Biochemist: An asparagine stands out at this site on the target, a bacterial stress-response A/B barrel domain-containing protein, because hydrogen bonds from separate helices of a 93-residue minibinder converge on it.

The target sequence is: MLETGPVGKVRNACKRCKIGLEMLVHIVCWKYTPETTPAQREEHIARLRVLPNIIPNIVSFEVGADVLHLERSFDTGLVVKYPDRADLDLYTDHPEHQKVAALGKEIADKVVSVDFFV

The starting binder is: GGGGRRRREERREEARVAVELIDIFALYVQNAENPRGQERALERVRRMIRDPRKRRIIERIVRQQMRRYAGDRSEPFYQFLAIIQMLAEAAAQ

The predicted pose of the binder on its target:
């Protein structure tokens, strides 16, 4: 019950577990439009890659271009881990992230995401 | 303490340098067929490197990013970082 027990049954007993073991995973995928140029793709990926140098409190940050090129594949993927929801909100609301998000929205047909605790 | 304030100032300066570098990269890649435009972008990097504090930050960012992306040396961003590394090394001599 201590480190891995059910959430919500013991309100104060998992204080250390919440602080030390739970992280928020943020996953985003982009499918670019046919009109998106190689330079636009490279700018988008590069701007994502430097966000950890700009925005604090990121535990891990991975971004890259798809290599399988399957029918179901997207073009660029991002996986980020944060200590908690508050750090995700700081990232989401950060002006430099918003610039990159706006660029992504402009050059992509589809953007999908999922956010979950681990 | 003064240690916490100095670390926050260093983080803010690193963020400013990172933003400037990526804005420069955007211009560099947009000017792939315009050598004068690429040279103007690189001159902005040289101006930052003249400041030893910014040069040390640039060197740190470049090392971190190149290590992270060592698996794809053909990427334009990796090639840009390699150019910046050469510029910073030349300025240190």
């Amino acid at each position: 019950m201590l480190e891995t027990g059910p959430v919500g049954k013991v309100r104060n007993a998992c204080k250390r577990c919440k602080i030390g073991l739970e992280m928020l995973v943020h996953i985003v995928c982009w499918k670019y439009t046919p009109e998106t140029t190689p330079a636009q793709r490279e700018e988008h990926i590069a701007r994502l890659r430097v966000l950890p140098n700009i925005i604090p409190n990121i535990v891990s940050f991975e971004v890259g271009a798809d290599v399988l090129h399957l029918e179901r594949s997207f073009d660029t993927g991002l996986v980020v881990k944060y200590p908690d929801r508050a750090d995700l909100d700081l990232y989401t609301d950060h002006p430099e992230h918003q610039k990159v998000a706006a660029l992504g929205k402009e050059i992509a047909d589809k953007v999908v995401s999922v956010d979950f605790f681990v | 303490g003064g240690g916490g304030r100095r670390r926050r100032e260093e983080r803010r300066e690193e963020a400013r340098v990172a933003v400037e570098l990526i804005d420069i990269f955007a211009l560099y890649v947009q000017n792939a067929e315009n050598p004068r435009g690429q040279e103007r972008a690189l001159e902005r990097v040289r101006r930052m490197i003249r400041d030893p504090r910014k040069r040390r930050i640039i060197e740190r960012i470049v090392r971190q990013q190149m290590r992270r992306y060592a698996g794809d040396r053909s990427e334009p961003f990796y090639q840009f970082l390699a150019i910046i590394q050469m510029l910073a090394e030349a300025a240190a001599q």

How do they fit together?

Structural biologist: Every structure and outcome here is predicted, and none is measured. That asparagine is the target's Asn53, met by the binder's Glu14, Gln64 and Gln65. Binder helix 1 lies along the target's Ala46, Val50 and Ile54, while helices 3 and 4 reach the target's Arg49 and Glu42.

Biochemist: What happens with methionine in place of Tyr69, on binder helix 3?

Structural biologist: It ranks far worse than the start. Tyr69 rests against the target's Arg49, and with methionine no reliable binding arrangement emerges. A flat aromatic ring probably supports arginine better than a flexible chain does.

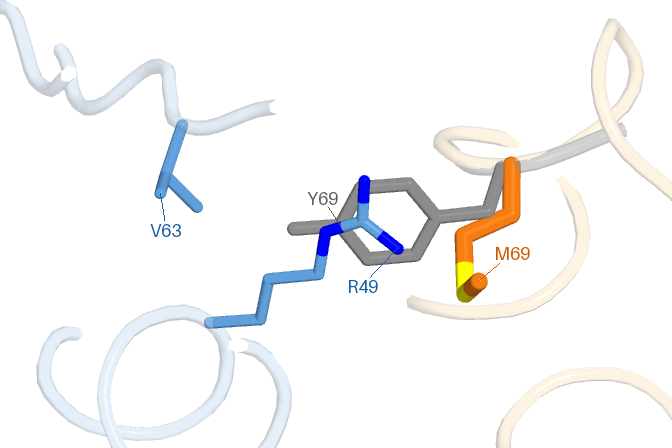
Methionine (orange) in place of Tyr69 (gray), overlaid on the earlier pose, with target Arg49 and Val63 in blue. Each close-up shows one of several predicted models, with close polar atoms joined by dashes; the discussion ignores those that don't recur across predictions.

Biochemist: And tyrosine in place of Pro76, on helix 4?

Structural biologist: That swap is predicted to diminish binding sharply. Proline sits against the target's Glu42, whereas the tyrosine variant cannot be placed with confidence. Proline's compact, rigid ring may shape this part of the helix.

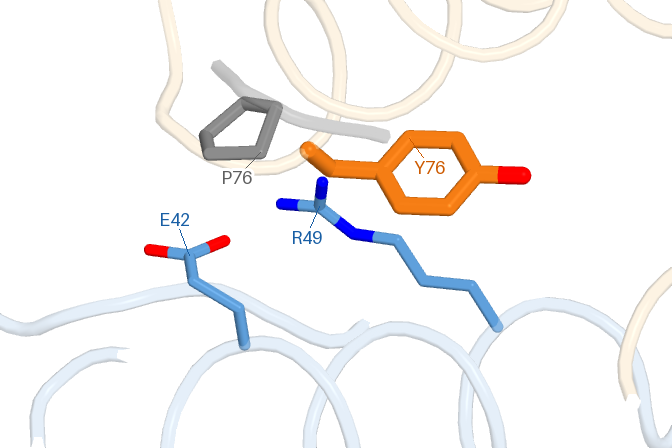
Tyrosine in place of Pro76, overlaid on the earlier pose near target Glu42 and Arg49.

Biochemist: What about arginine in place of Pro76?

Structural biologist: It also ranks far worse. Arginine could in principle pair with the target's Glu42, but no convincing complex forms. Both replacements are larger and more flexible than proline, so shape seems to matter more than charge.

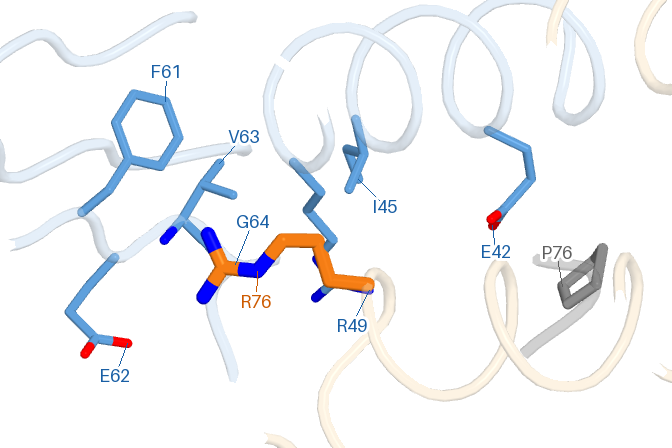
Arginine in place of Pro76, overlaid on the earlier pose near target Glu42, Arg49 and Glu62.

Biochemist: On helix 1, how does histidine in place of Ala18 fare?

Structural biologist: Predicted binding falls steeply. Alanine's methyl group tucks against the target's Asn53 and Ile54, and histidine leaves the binder's position uncertain. There is probably too little room for a ring.

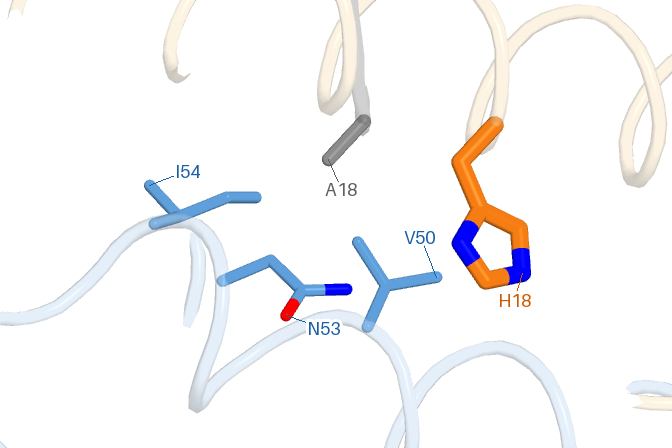
Histidine in place of Ala18, beside target Val50, Asn53 and Ile54.

Biochemist: Suppose we combine arginine in place of Gln30, on helix 1, with asparagine in place of Asp72, in a loop?

Structural biologist: The pair ranks far better, and both swaps carry forward in the incumbent, the best design so far. Gln30 grazes the target's Glu43, while Arg30 grazes its Ala39. Asp72 has no lasting contact, and Asn72 only brushes the target's Arg49. Such faint contacts don't explain the gain. Both swaps make the binder more positive, which may suit nearby target glutamates, but neither can take the credit alone.

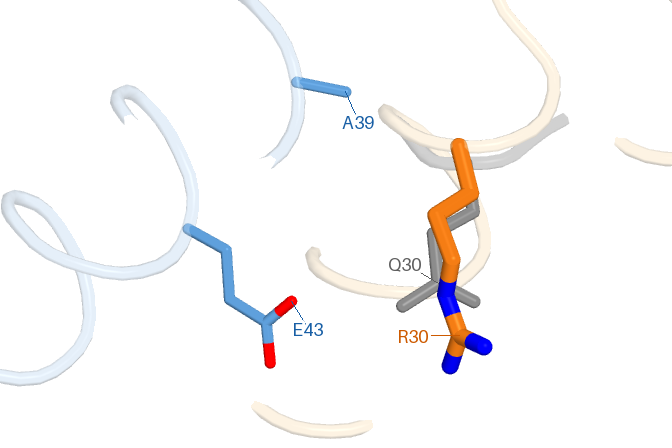
Arginine in place of Gln30, with target Ala39 and Glu43.

Biochemist: From that incumbent, what does tryptophan in place of Ala15 do on helix 1?

Structural biologist: It is predicted to diminish binding greatly. Like alanine, tryptophan touches the target's Ile54, and it adds packing against His94 and Glu96, with a hydrogen bond to the latter. However, binder Val19 leaves target Ile54, and binder Arg68 loses its salt bridge to target Glu62. The bulky ring apparently gains contacts at the expense of the wider fit.

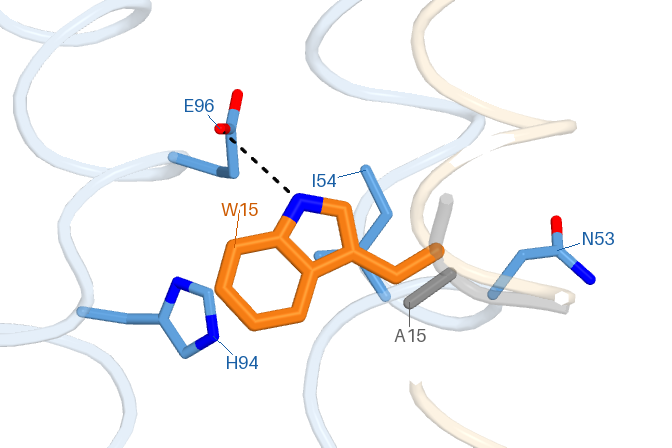
Tryptophan in place of Ala15, with target Ile54, His94 and Glu96.

Biochemist: Further along that helix, what about isoleucine in place of Ala26?

Structural biologist: This trial ranks worse. Either residue meets the target's Glu43, but with isoleucine, binder Val29 parts from target Ala39 and binder Phe77 from target Val50. The larger side chain may wedge the surfaces apart.

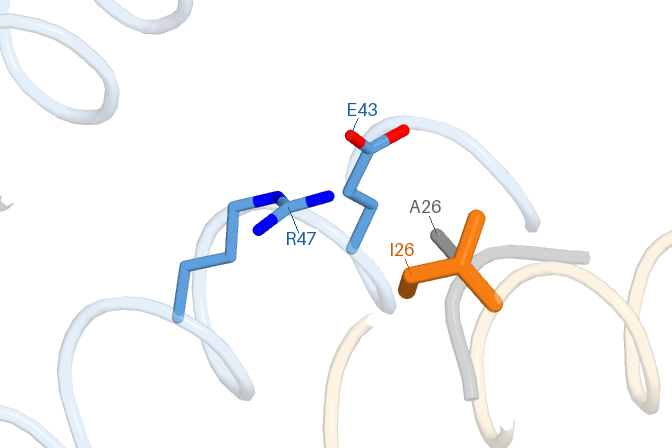
Isoleucine in place of Ala26, near target Glu43 and Arg47.

Biochemist: How about arginine in place of Phe77, on helix 4?

Structural biologist: It ranks far worse than the incumbent. Phenylalanine covers the target's Ala46 and Val50, and the arginine variant finds no dependable placement. Burying a charge against those nonpolar side chains is likely to be costly.

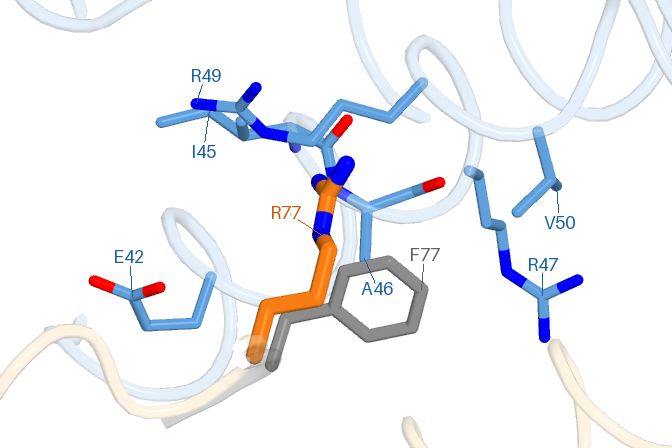
Arginine in place of Phe77, overlaid on the earlier pose near target Ala46, Arg49 and Val50.

Biochemist: And arginine in place of Phe25, on helix 1?

Structural biologist: Again, a large drop in binding is predicted. Phe25 lies against the target's Glu42 and Ala46, while arginine leaves the complex poorly defined. A possible charge pair with the glutamate seems a poor substitute for the ring's packing.

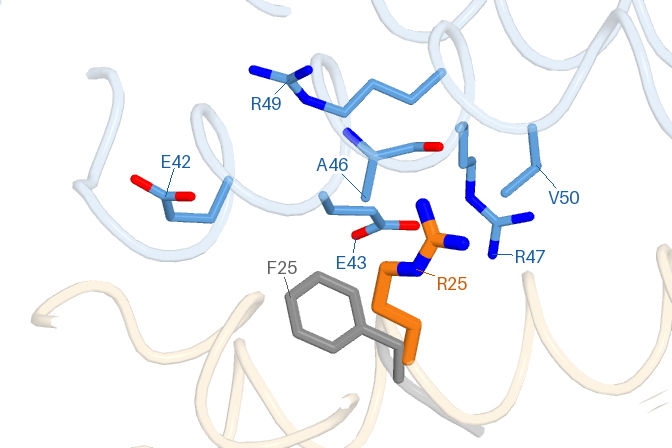
Arginine in place of Phe25, overlaid on the earlier pose near target Glu42, Glu43 and Ala46.

Biochemist: What comes of tyrosine in place of Asp23, on the same helix?

Structural biologist: That variant ranks far worse. Asp23 forms a salt bridge with the target's Arg47, which neutral tyrosine cannot reproduce, and no trustworthy pose remains. Lost charge is a plausible cause, though this swap also adds bulk.

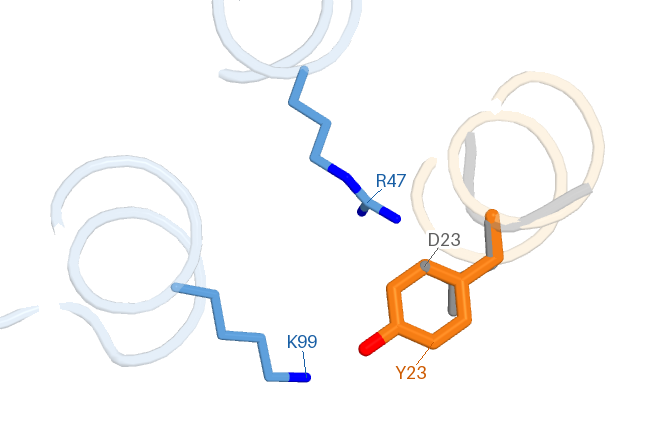
Tyrosine in place of Asp23, overlaid on the earlier pose near target Arg47 and Lys99.

Biochemist: Back on helix 4, how does isoleucine in place of Phe77 compare?

Structural biologist: It ranks worse. Isoleucine trades the ring's contacts with target Ala46 and Val50 for packing and a backbone hydrogen bond at target Glu42. The binder shifts, bringing its Phe25 onto target Ala39 and its Arg68 against the like-charged target Arg49. Binder Glu14 loses its hydrogen bond to target Asn53, and binder Ala18 and Val19 leave target Ile54. Being nonpolar appears insufficient without the ring's reach.

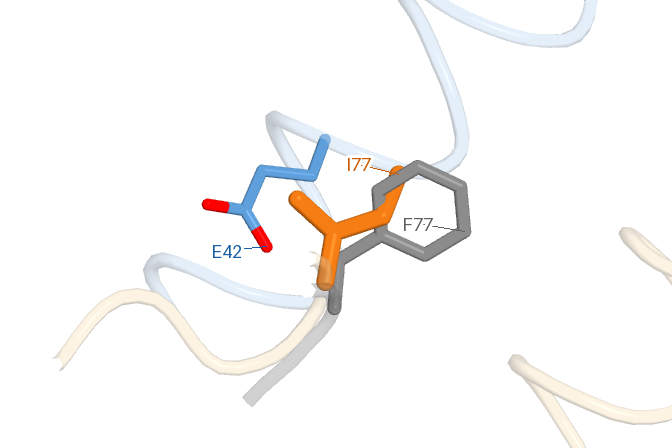
Isoleucine in place of Phe77 near target Glu42, with the old binder overlaid on the new pose.

Biochemist: What about two helix 1 swaps together, methionine in place of Ala15 and tyrosine in place of Phe25?

Structural biologist: Together they are predicted to diminish binding severely. Methionine keeps alanine's contact with target Ile54. Tyrosine still meets target Glu42 and Ala46, adding a hydrogen bond to the glutamate. Yet binder Glu14 loses its bond to target Asn53, and binder Val19 comes off target Ile54. Extra bulk at either position could be responsible.

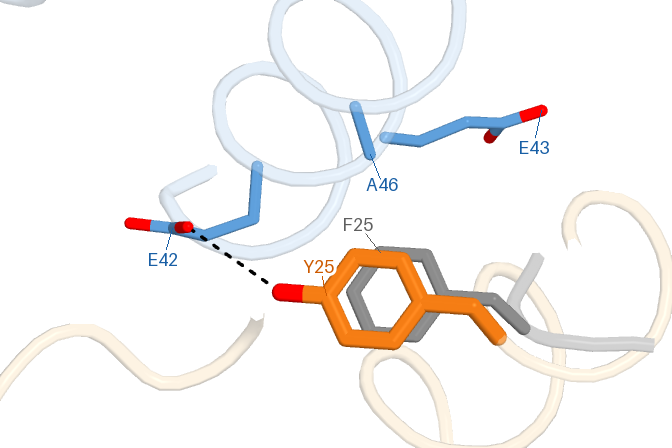
Tyrosine in place of Phe25, with target Glu42, Glu43 and Ala46.

Biochemist: And glutamine in place of Asp23?

Structural biologist: The design ranks far worse. Glutamine is polar but cannot form aspartate's salt bridge with target Arg47, and the binder has no clear resting place. Two quite different neutral replacements now point to the negative charge as important.

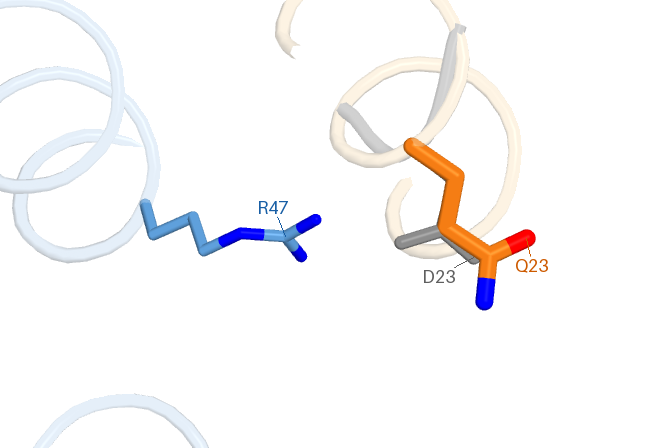
Glutamine in place of Asp23, overlaid on the earlier pose beside target Arg47.

Biochemist: Next door on helix 1, what does valine in place of Ile22 do?

Structural biologist: It is predicted to boost binding, and joins the incumbent. Both residues nestle against the target's Ala46, Arg47 and Val50, so the contacts alone don't explain it. Valine is one carbon smaller and may fit this central spot more comfortably.

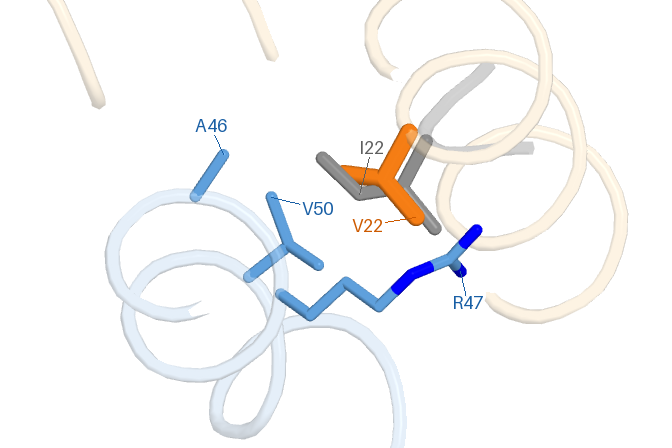
Valine in place of Ile22, against target Ala46, Arg47 and Val50.

Biochemist: What follows from methionine in place of the binder's Arg30?

Structural biologist: It ranks worse, so arginine stays. Arg30 only skims the target's Ala39, and methionine makes no persistent contact. This fits a longer-range benefit from positive charge, although it doesn't settle what binder Asn72 contributes.

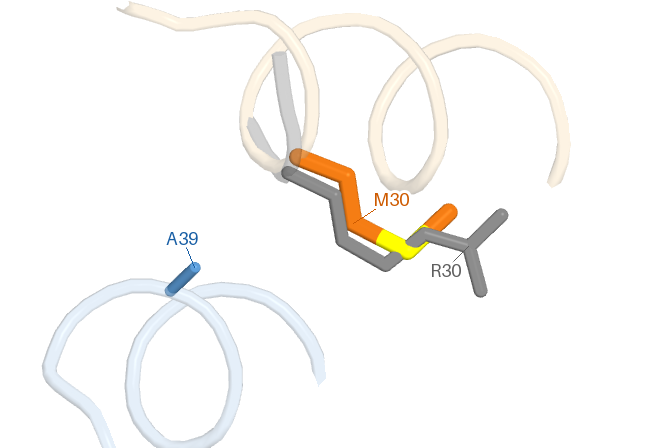
Methionine in place of Arg30, near target Ala39.

Biochemist: Consider lysine in place of Glu14 together with lysine in place of Val19, both on helix 1.

Structural biologist: Expected binding diminishes greatly. Lys14 touches the target's Asn53 but lacks glutamate's hydrogen bond. Lys19 keeps valine's contacts with target Ile54 and Glu96, and gains a salt bridge to the latter. Meanwhile, binder Ile61 leaves target Asn53, and binder Phe77 leaves target Val50. The new bridge apparently cannot offset these losses, and the blame can't be assigned to one swap.

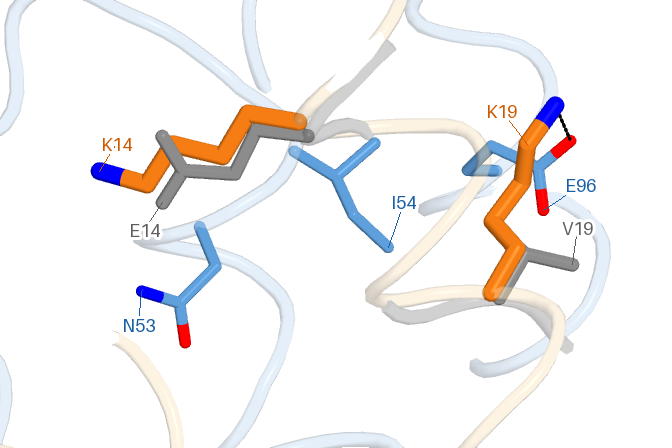
Lysines in place of Glu14 and Val19, with target Asn53, Ile54 and Glu96.

Biochemist: How does tryptophan in place of Phe25 turn out?

Structural biologist: It ranks far worse. Tryptophan keeps the contact with target Ala46 but not Glu42, and binder Phe77 loses target Val50. The larger ring may disturb the way the two binder aromatics share this patch.

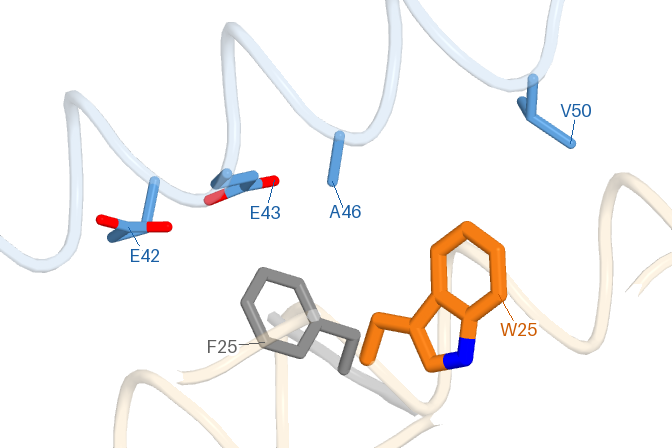
Tryptophan in place of Phe25, with target Glu42, Ala46 and Val50.

Biochemist: What about isoleucine in place of Val19?

Structural biologist: This variant ranks better and becomes the incumbent. Isoleucine meets the same target residues, Ile54 and Glu96, while binder Val29 gains a contact with target Glu42. The extra carbon plausibly fills the space beside the target's Ile54 more fully.

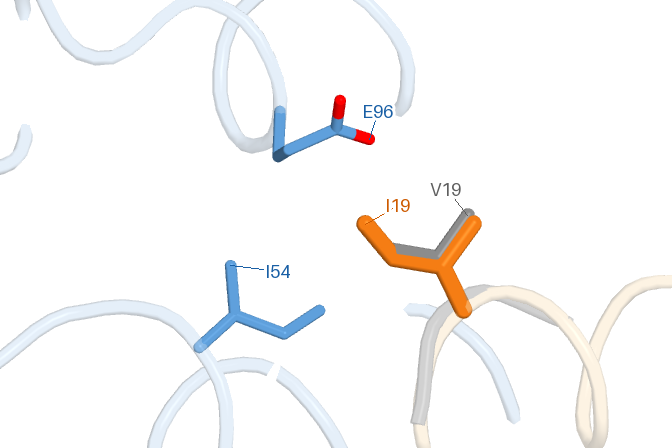
Isoleucine in place of Val19, against target Ile54 and Glu96.

Biochemist: And leucine in place of Ile19?

Structural biologist: Predicted binding is essentially unchanged, so isoleucine stays. Leucine also rests on target Ile54 and Glu96, suggesting that size and nonpolar character count for more here than where the chain branches.

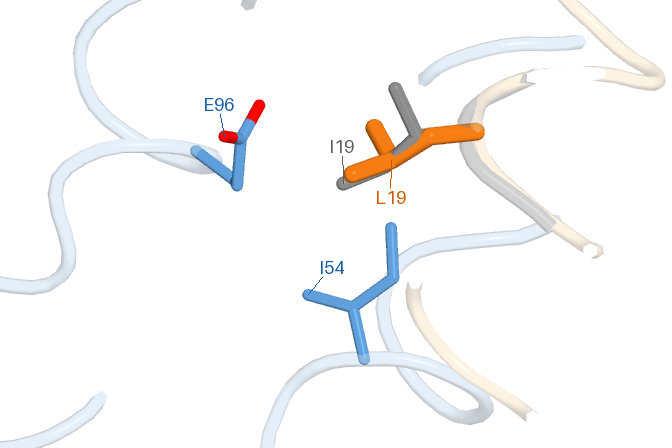
Leucine in place of Ile19, against target Ile54 and Glu96.

Biochemist: Which design ranks best overall?

Structural biologist: The one with isoleucine in place of Val19, valine in place of Ile22, arginine in place of Gln30 and asparagine in place of Asp72. It ranks far better than the start, and its interface is predicted with confidence.

Its sequence is: GGGGRRRREERREEARVAIELVDIFALYVRNAENPRGQERALERVRRMIRDPRKRRIIERIVRQQMRRYAGNRSEPFYQFLAIIQMLAEAAAQ

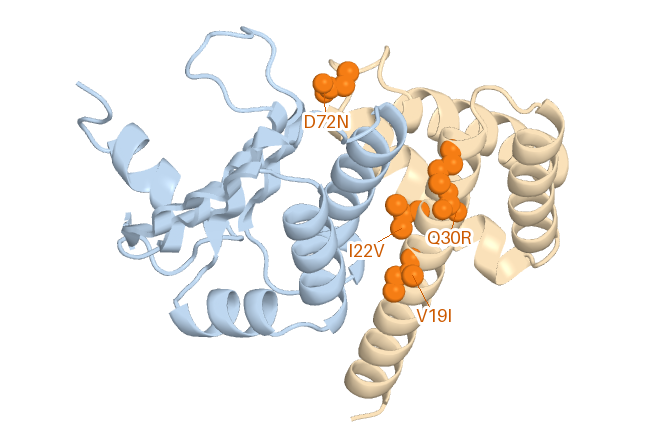
The whole final complex, with the target pale blue, the binder pale orange and side chains that differ from the start as orange spheres.

Biochemist: So what does this target want from a binder?

Structural biologist: The predictions favor closely sized nonpolar side chains along the target's Ala46, Val50 and Ile54. On the binder, that means valine at 22, isoleucine or leucine at 19, and phenylalanine at 25 and 77, with small alanines at 15, 18 and 26.

Around that core, they favor binder Asp23 paired with target Arg47, binder Tyr69 against target Arg49, and compact binder Pro76 beside target Glu42. The best design also keeps hydrogen bonds from its Glu14, Gln64 and Gln65 to target Asn53, and carries Arg30 and Asn72 at the rim. The predictions argue against enlarging those alanines, replacing the phenylalanines with charged or differently shaped residues, neutralizing Asp23, or gaining a polar contact at the cost of packing elsewhere.